# Study Guide: A Helical Minibinder on an HPr Domain

## The surface being covered

The binder lies over two helices of the target and the loops beside them, a surface that mixes greasy patches with charged ones. The target is a bacterial HPr domain-containing protein, and the binder is a 92-residue minibinder. HPr domains are best known as phosphate carriers in bacterial sugar uptake. The structures here are computed predictions, and so are the judgements of each swap, which rest on the modelled interface; nothing has been measured.

Target sequence: MKPLEKELTVNNPNGVHGRVASHLARIAGTYDATVHIVYEKTAIDCTAILDVLSMGLVYGTRLKIRIGGRERKKAMAEVEKLFFRRDDP

Starting binder sequence: MTIEERIEILYDRLKDILQEYFNFDDDDIREFIYDMLKKVLSSSDDDDDEISPSDVEKAIEKLVRAFNNVPGGPVNSSIIEEIREALLEVLD

Predicted complex (target, then binder):
Amino acid sequence: MKPLEKELTVNNPNGVHGRVASHLARIAGTYDATVHIVYEKTAIDCTAILDVLSMGLVYGTRLKIRIGGRERKKAMAEVEKLFFRRDDP
Amino acid sequence: MTIEERIEILYDRLKDILQEYFNFDDDDIREFIYDMLKKVLSSSDDDDDEISPSDVEKAIEKLVRAFNNVPGGPVNSSIIEEIREALLEVLD
């Protein structure tokens, strides 16, 4: 089963901070799916909140989301919604 | 000490710091604390609760990087030391 990949941009003016990172981790844990952020040749599992926060994903950052697993399409739709937000979730 | 007891001690000590600097809401703080604890408690095949000093330092290094990425510039070193002290308290 081939993973989905999509390039997204961080639209939150405060970047991927705690509330965003926590919501992303919940998406990654809700679906039968494995969610990774790929940025600057580093891939981080989105369930690891501290690792996500340590990446420094500021407003305007372009990154890749890689999602594998049975529910990868549902998970990708939720991740896209999260990254399109300009406000905190 | 159980994982749940460690989470509550850290919550009581760190809640305000985590909310202020990372904008966590109240529901997310315990999840973040659990994520931090996983990095320092999962080390031995013989005992899942065994603590490794090198895993503590690795978690602290990631935490320092996360704080240095907070908008508004570098974080006061006393805040980092308070978090280190709190982690060491629950890992002893």

In the starting model, the greasy part of the target centres on Ile49, Leu50 and Leu53. Binder Phe24 and Phe32 lie against it. Around it are charged partners: binder Asp28 and Glu31 pair with target Arg26, while binder Lys39 and Lys62 pair with target Asp51. Binder Asp35 bonds to the target backbone at Ile49 and Leu50. Each design below changes the current lead, which at first is the starting binder.

## Asn23Gly and Glu31Asp

Problem: Binder Asn23, in a loop, rests on target His17 and hydrogen-bonds to target Asp88. Binder Glu31, on helix 2, forms a salt bridge with target Arg26. Do Asn23Gly and Glu31Asp together make this a better binder?

Solution: No, the prediction is no real difference, and the current lead stays. Gly23 now pairs backbone to backbone with target Arg19, while Asp31 has only slight contact with target Arg26 and Ile49. Asp is one carbon shorter than Glu, which may explain the lost salt bridge; the new backbone bond may offset it.

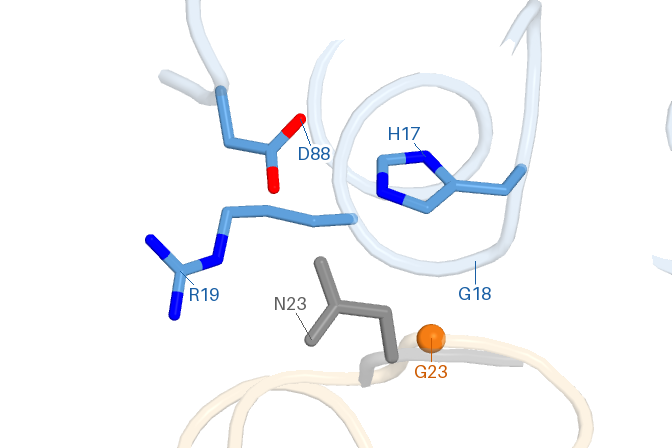
Close-up of Asn23Gly near target His17, Gly18, Arg19 and Asp88, with the old side chain gray, the new one orange and the target's residues blue. Only one of the repeated predictions is pictured each time, with dashes for its possible hydrogen bonds; the discussion ignores those that don't recur across predictions.

## Asp25Ala

Problem: Binder Asp25 sits in the loop before helix 2 and only grazes target Arg19. If we swap in the Asp25Ala variant, does the binder hold onto the target any differently?

Solution: Yes, it is predicted to hold on better, and Asp25Ala joins the current lead. Ala25 rests against target Arg19, and neighbouring Asn23 gains a backbone-to-backbone hydrogen bond with that same arginine. The salt bridge from binder Glu31 to target Arg26 disappears. Charge alone would favor Asp beside Arg, so the gain more likely comes from the closer fit of a small side chain.

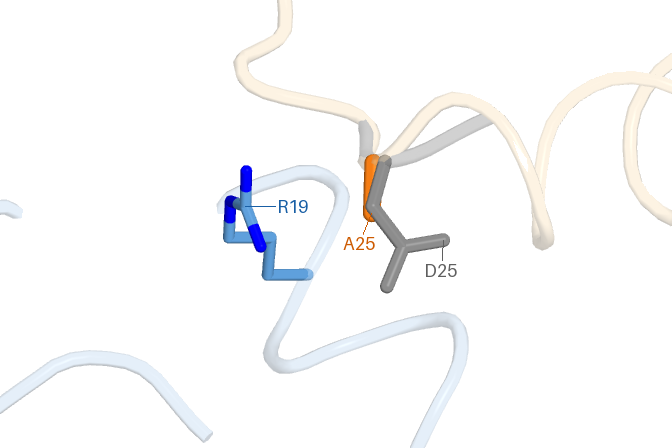
Close-up of Asp25Ala beside target Arg19.

## Ala25Arg and Lys62Met

Problem: In the current lead, binder Ala25 rests on target Arg19. Binder Lys62, on helix 3, lies against target Leu50, Asp51 and Ser54 and forms a salt bridge with Asp51. Is binding lost with Ala25Arg and Lys62Met?

Solution: Yes, binding is predicted to decline, and the current lead stays. Arg25 still touches target Arg19, but its positive charge now sits close to those of target Arg19 and Arg26. Met62 keeps Leu50 and Asp51 but has no charge to pair with Asp51. Either change could plausibly hurt, and this design can't separate them.

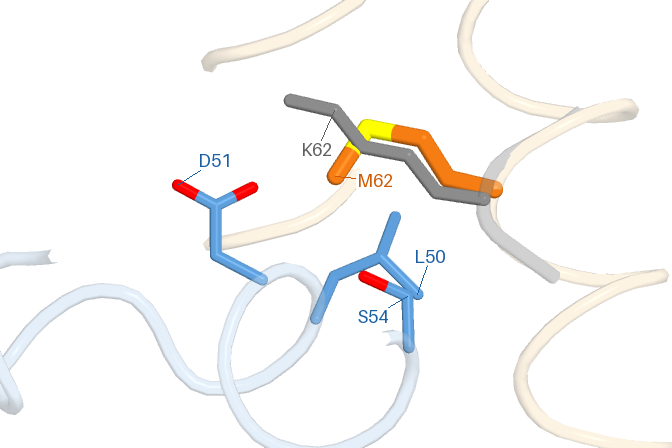
Close-up of Lys62Met near target Leu50, Asp51 and Ser54.

## Phe32Met and Pro71Ala

Problem: Binder Phe32, on helix 2, covers target Ile49, Leu50 and Leu53. Binder Pro71, in a loop, has slight contact with target Asn14. Would ordering Phe32Met with Pro71Ala give me a better binder than I have now?

Solution: No, a much worse binder is predicted, and the current lead stays. Met32 still reaches target Ile49 and Leu50 but loses Leu53, and Ala71 has no lasting contact. A likely factor is the loss of the broad aromatic ring from the greasy patch, though the two swaps came together.

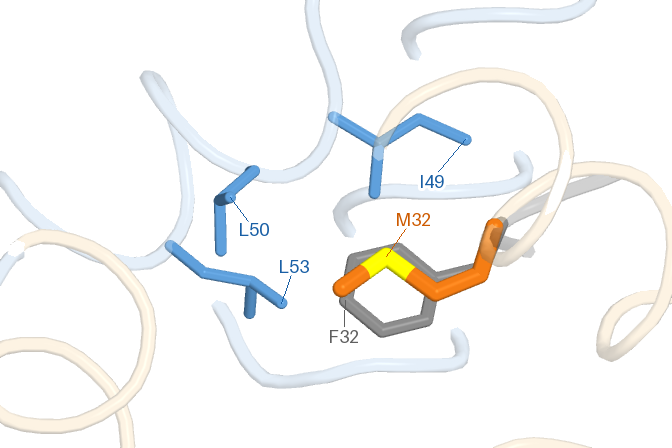
Close-up of Phe32Met near target Ile49, Leu50 and Leu53.

## Asp28Phe and Met36Arg

Problem: Binder Asp28, on helix 2, touches target Ser22 and forms a salt bridge with target Arg26. Binder Met36, further along the helix, grazes target Leu50. Does this pair of swaps make the binder a better one?

Solution: No, a far worse one by prediction, and the current lead stays. The model can't place the binder reliably, so there are no new contacts to read. Phe has no negative charge to offer target Arg26, which may be part of the trouble, but Met36Arg may contribute too.

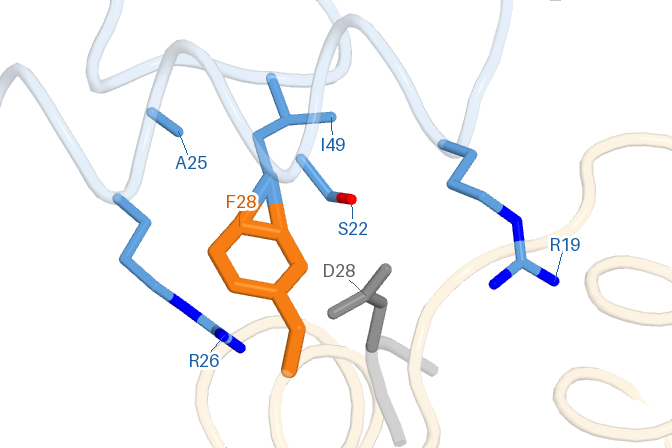
Close-up of Asp28Phe near target Arg19, Ser22, Ala25, Arg26 and Ile49.

## Lys39Arg

Problem: Binder Lys39, on helix 2, lies along target Leu50 and forms a salt bridge with target Asp51. If we swap in Lys39Arg, does the binder hold on any differently?

Solution: Not really; the prediction is about the same as before, so the current lead stays. Arg39 keeps both the contact with Leu50 and the salt bridge with Asp51. The likely reason is that both side chains are long and positively charged.

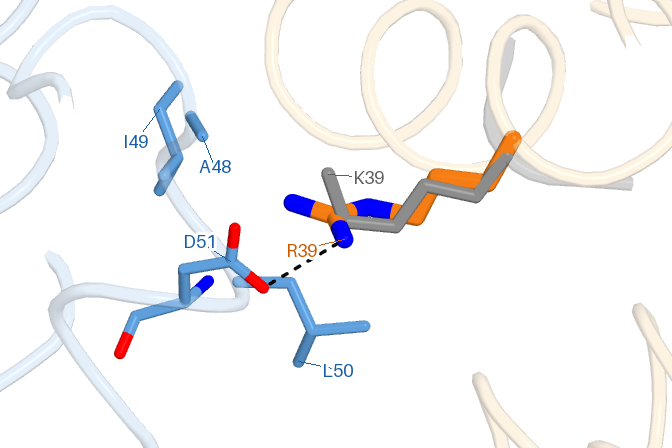
Close-up of Lys39Arg near target Ala48, Ile49, Leu50 and Asp51.

## Ala59Met and Asn69Tyr

Problem: Two helix 3 residues change. Binder Ala59 grazes target Leu50, and binder Asn69 rests on target Gly56. Is binding lost with Ala59Met and Asn69Tyr?

Solution: No, it is predicted to be preserved, with no real gain, so the current lead stays. Met59 still only grazes Leu50, and Tyr69 still rests on Gly56. Elsewhere, binder Glu31 regains its salt bridge with target Arg26, but binder Phe32 loses target Leu53 and binder Asp35 loses target Ala48. These gains and losses may roughly cancel.

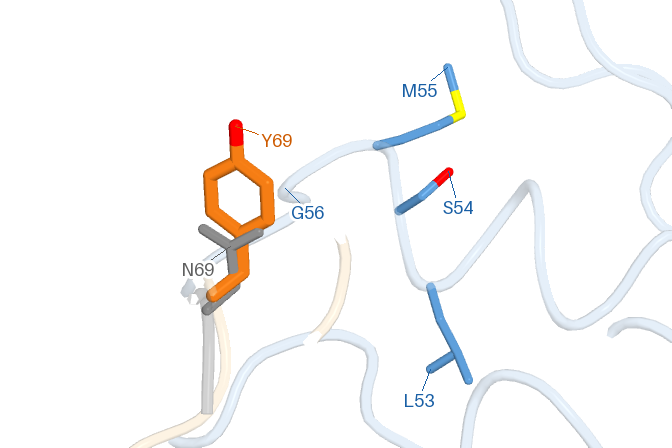
Close-up of Asn69Tyr near target Leu53, Ser54, Met55 and Gly56.

## Phe32Leu and Lys39Phe

Problem: Binder Phe32 covers target Ile49, Leu50 and Leu53, while binder Lys39 touches Leu50 and pairs with Asp51. Would ordering Phe32Leu with Lys39Phe give me a better binder?

Solution: No, a much worse binder is expected, and the current lead stays. Leu32 loses target Leu53, and Phe39 has no lasting contact with the target at all. New polar contacts from binder Asp28 and Asn69 don't make up for this in the prediction. Losing the positive charge opposite target Asp51 probably matters, but the share of each swap is unknown.

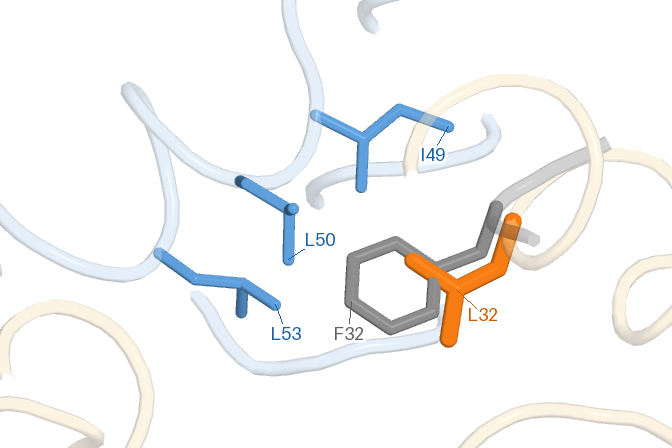
Close-up of Phe32Leu near target Ile49, Leu50 and Leu53.

## Asn69Thr and Val70Leu

Problem: Binder Asn69 rests on target Gly56 near the end of helix 3. Binder Val70, in the loop just after it, has no lasting contact with the target. Do Asn69Thr and Val70Leu make this a better binder?

Solution: Yes, the prediction says they do, and both swaps join the current lead. Thr69 keeps the contact with Gly56, while Leu70 now lies against target Val16, His17 and Gly56. The longer greasy side chain probably helps by reaching the surface, though the pair was never split.

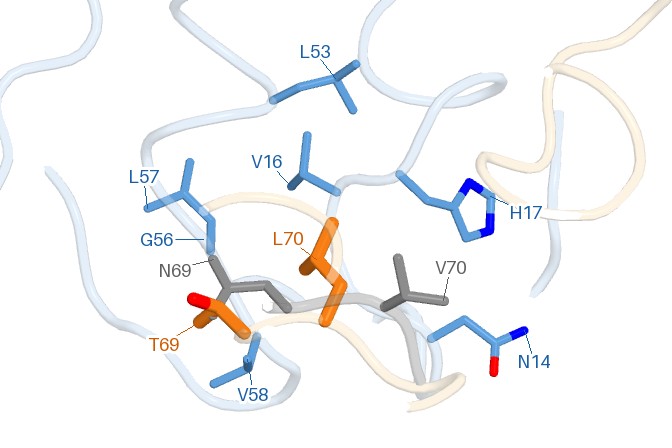
Close-up of Val70Leu and Asn69Thr near target Asn14, Val16, His17, Leu53, Gly56, Leu57 and Val58.

## Asp35Glu

Problem: Binder Asp35, on helix 2, touches target Ala48 and Ile49, and its side chain hydrogen-bonds to the target backbone at Ile49 and Leu50. If we swap in Asp35Glu, does the binder hold on any differently?

Solution: Yes, it is predicted to lose some hold, and the current lead stays. Glu35 touches only Ile49, and its backbone bonds are gone. Nearby, binder Lys39 gives up target Leu50 and its salt bridge with Asp51, gaining contacts with Thr47 and Ala48 instead. The charge is unchanged, so the extra length of Glu is the likely culprit.

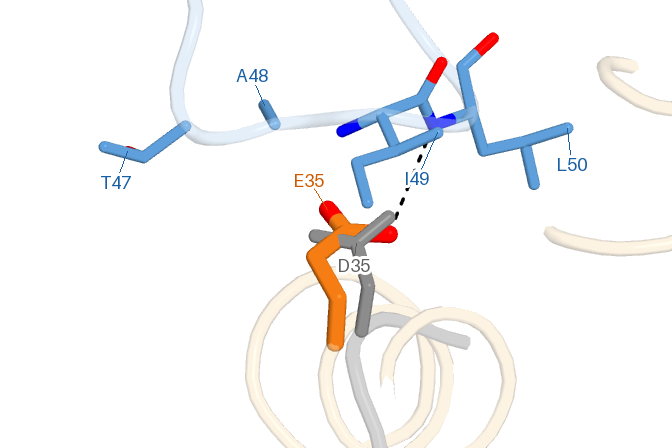
Close-up of Asp35Glu near target Thr47, Ala48, Ile49 and Leu50.

## Lys62Leu

Problem: Binder Lys62, on helix 3, touches target Leu50 and Ser54 and forms a salt bridge with target Asp51. Is binding lost with Lys62Leu?

Solution: Yes, binding is predicted to decline sharply, and the current lead stays. Leu62 keeps only target Leu50. Binder Arg65 picks up Ser54, but binder Ala25 loses Arg19 and binder Lys39 loses Leu50. This swap came alone, so the drop belongs to it; an uncharged side chain can't pair with Asp51, which is the probable reason.

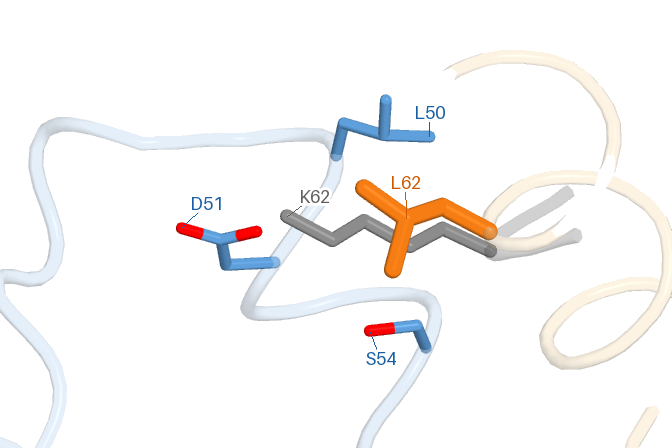
Close-up of Lys62Leu near target Leu50, Asp51 and Ser54.

## Glu31Gly and Ala66Val

Problem: In the current lead, binder Glu31 touches target Ile49 from helix 2, and binder Ala66 touches target Leu53 from helix 3. Would ordering Glu31Gly with Ala66Val give me a better binder?

Solution: No, a much worse binder is predicted, and the current lead stays. The binder has no trustworthy position in the model, so contacts can't explain the result. Glycine tends to loosen helices and valine adds bulk at position 66; either could be involved.

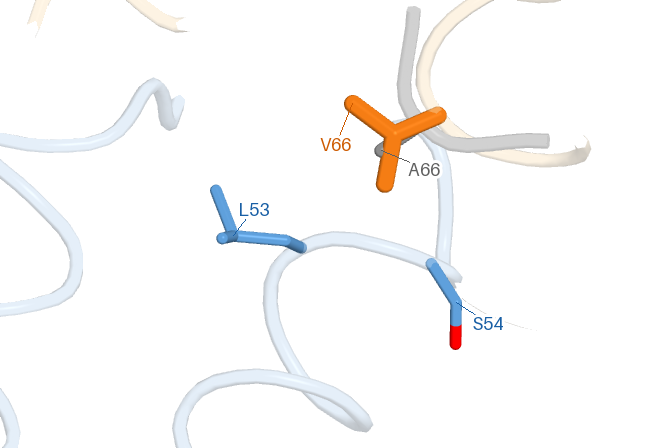
Close-up of Ala66Val near target Leu53 and Ser54.

## Ile9Ala and Ala66Gly

Problem: Binder Ile9, on helix 1, has no lasting contact with the target. Binder Ala66, on helix 3, touches target Leu53. Do Ile9Ala and Ala66Gly make this a better binder?

Solution: Yes, a better one by prediction, and both swaps join the current lead. Ala9 still touches nothing on the target, and Gly66 only skims Leu53, Ser54 and Gly56. The gain appears next door, where binder Phe67 now lies against target His17 and Leu53. Removing a side chain at 66 may make room for that ring, but Ile9Ala can't be ruled out as a contributor.

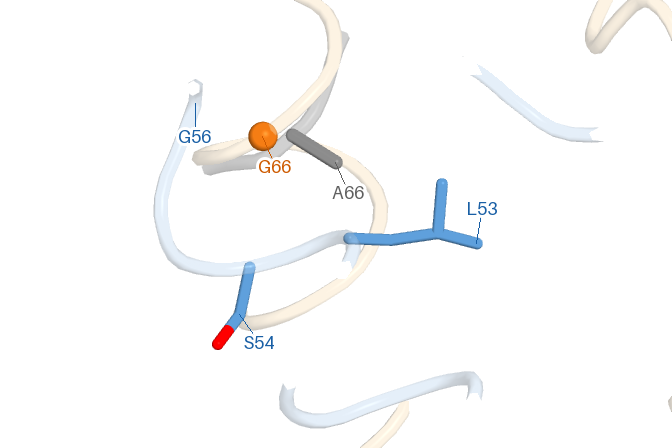
Close-up of Ala66Gly near target Leu53, Ser54 and Gly56.

## Asp28Leu and Lys62Val

Problem: Binder Asp28 touches target Ser22 and pairs with target Arg26. Binder Lys62 touches target Leu50 and Ser54 and pairs with target Asp51. If we swap in Asp28Leu and Lys62Val, does the binder hold on any differently?

Solution: Yes, it is predicted to lose much of its hold, and the current lead stays. Leu28 touches target Ser22, His23 and Arg26, and Val62 touches Leu50, yet both salt bridges are gone. Greasy contact seems a poor replacement for paired charges here, though the two losses can't be weighed separately.

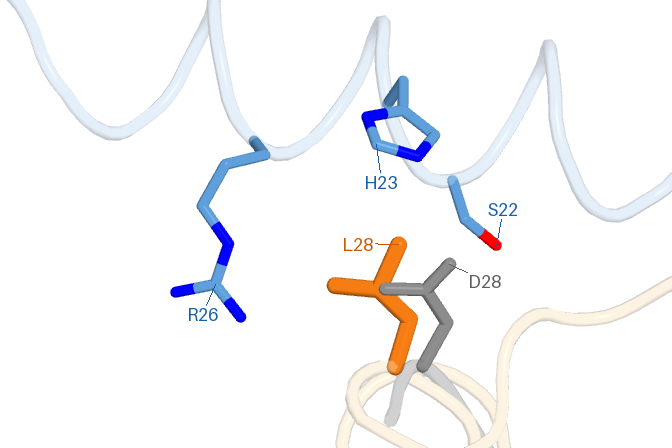
Close-up of Asp28Leu near target Ser22, His23 and Arg26.

## Ser42Gly and Lys62Leu

Problem: Binder Ser42 sits in a loop away from the target. Binder Lys62 has the same contacts as in the previous design. Is binding lost with Ser42Gly and Lys62Leu?

Solution: Yes, a steep decline is predicted, and the current lead stays. The model settles on no reliable placement, so no new contacts can be described. Lys62Leu alone brought a similarly large drop in an earlier lead, so losing the charge that meets target Asp51 is a reasonable suspect; the effect of Ser42Gly is unknown.

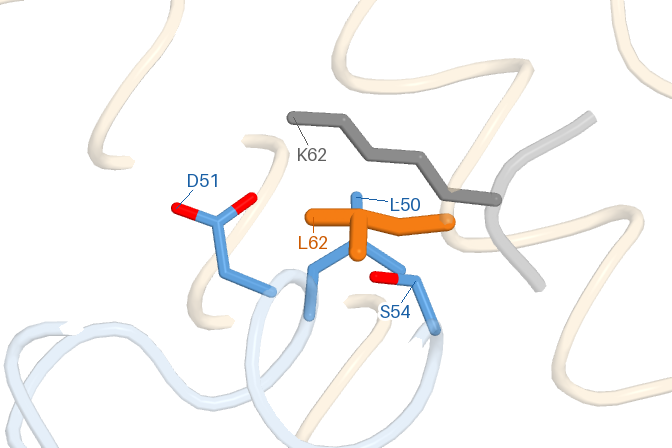
Close-up of Lys62Leu, with the variant laid onto the earlier design's pose, near target Leu50, Asp51 and Ser54.

## Phe67Gln

Problem: Binder Phe67, on helix 3, lies against target His17 and Leu53. Would ordering Phe67Gln give me a better binder than I have now?

Solution: No, a much worse binder is predicted, and the current lead stays. The binder can no longer be placed with confidence. Since this is the only change, the loss is due to it, probably because polar Gln is a poor substitute for an aromatic ring against greasy Leu53.

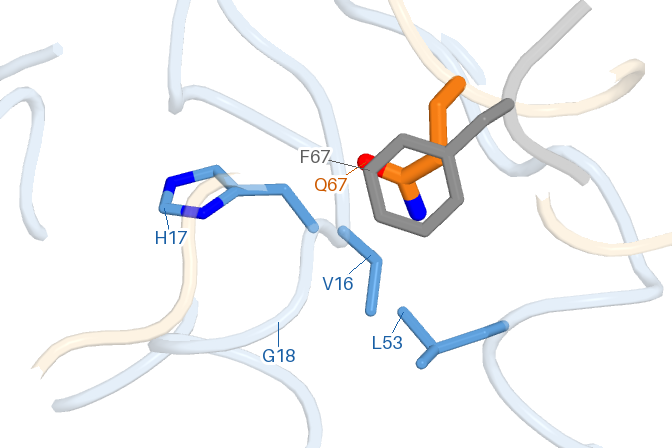
Close-up of Phe67Gln near target Val16, His17, Gly18 and Leu53.

## Gly66Trp and Phe67Trp

Problem: Binder Gly66 skims target Leu53, Ser54 and Gly56, and its neighbour Phe67 lies against target His17 and Leu53. Do Gly66Trp and Phe67Trp make this a better binder?

Solution: No, a far worse one by prediction, and the current lead stays. Again the model gives no dependable placement. Two large side chains may be too bulky for this close contact, but which one does the harm can't be told.

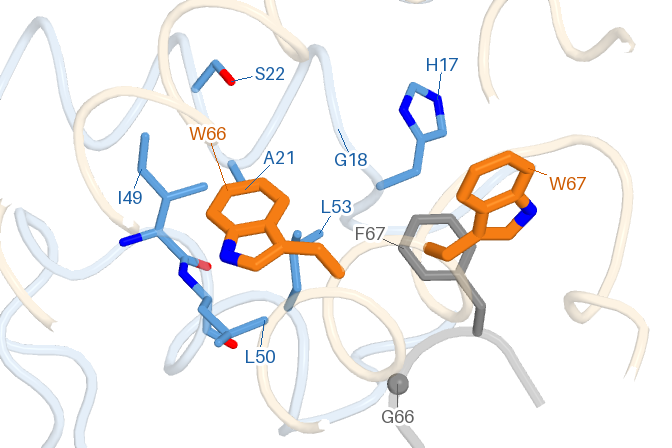
Close-up of Gly66Trp and Phe67Trp, with the variant laid onto the earlier design's pose, near target His17, Gly18, Ala21, Ser22, Ile49, Leu50 and Leu53.

## The overall best design

The best design carries Ile9Ala, Asp25Ala, Ala66Gly, Asn69Thr and Val70Leu. It is predicted to be far better than the starting binder, with a confidently modelled interface.

Final binder sequence: MTIEERIEALYDRLKDILQEYFNFADDDIREFIYDMLKKVLSSSDDDDDEISPSDVEKAIEKLVRGFNTLPGGPVNSSIIEEIREALLEVLD

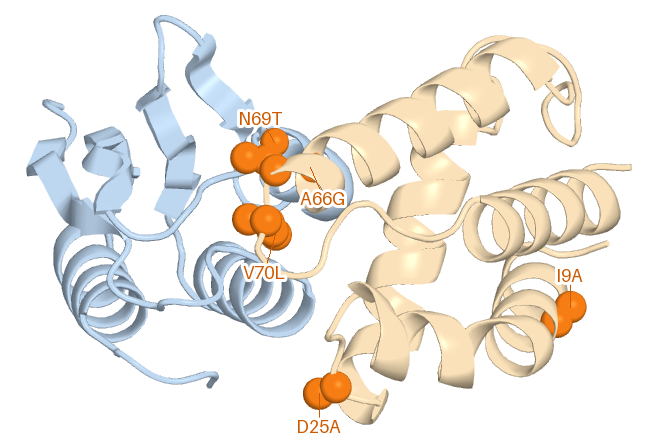
The whole final complex, with the target pale blue, the binder pale orange and the side chains that differ from the start shown as orange spheres.

## What this target wants from a binder

The predictions favor aromatic rings over the target's greasy patch. Phe67 has the clearest support, since Gln alone is costly there. Phe32 looks similar, but Met and Leu were tried only alongside other swaps. Phe24 also lies on this patch and was never changed.

Around the patch, the predictions favor matched charges. Position 62 wants a positive side chain facing target Asp51: Leu alone fares far worse, and Met and Val also sit in losing pairs. Position 39 accepts Lys or Arg. Asp28 faces target Arg26, and both greasy replacements appear in designs that fare far worse, always with a partner swap. Position 35 wants Asp, because the longer Glu loses the bonds to the target backbone.

Where the chains run close, small residues are favored: Ala at 25, and probably Gly at 66. Leu at 70 seems to add useful greasy contact, while position 69 tolerates several side chains. The things to avoid are extra positive charge near target Arg19 and Arg26, uncharged residues opposite Asp51, and, more tentatively, bulk at position 66.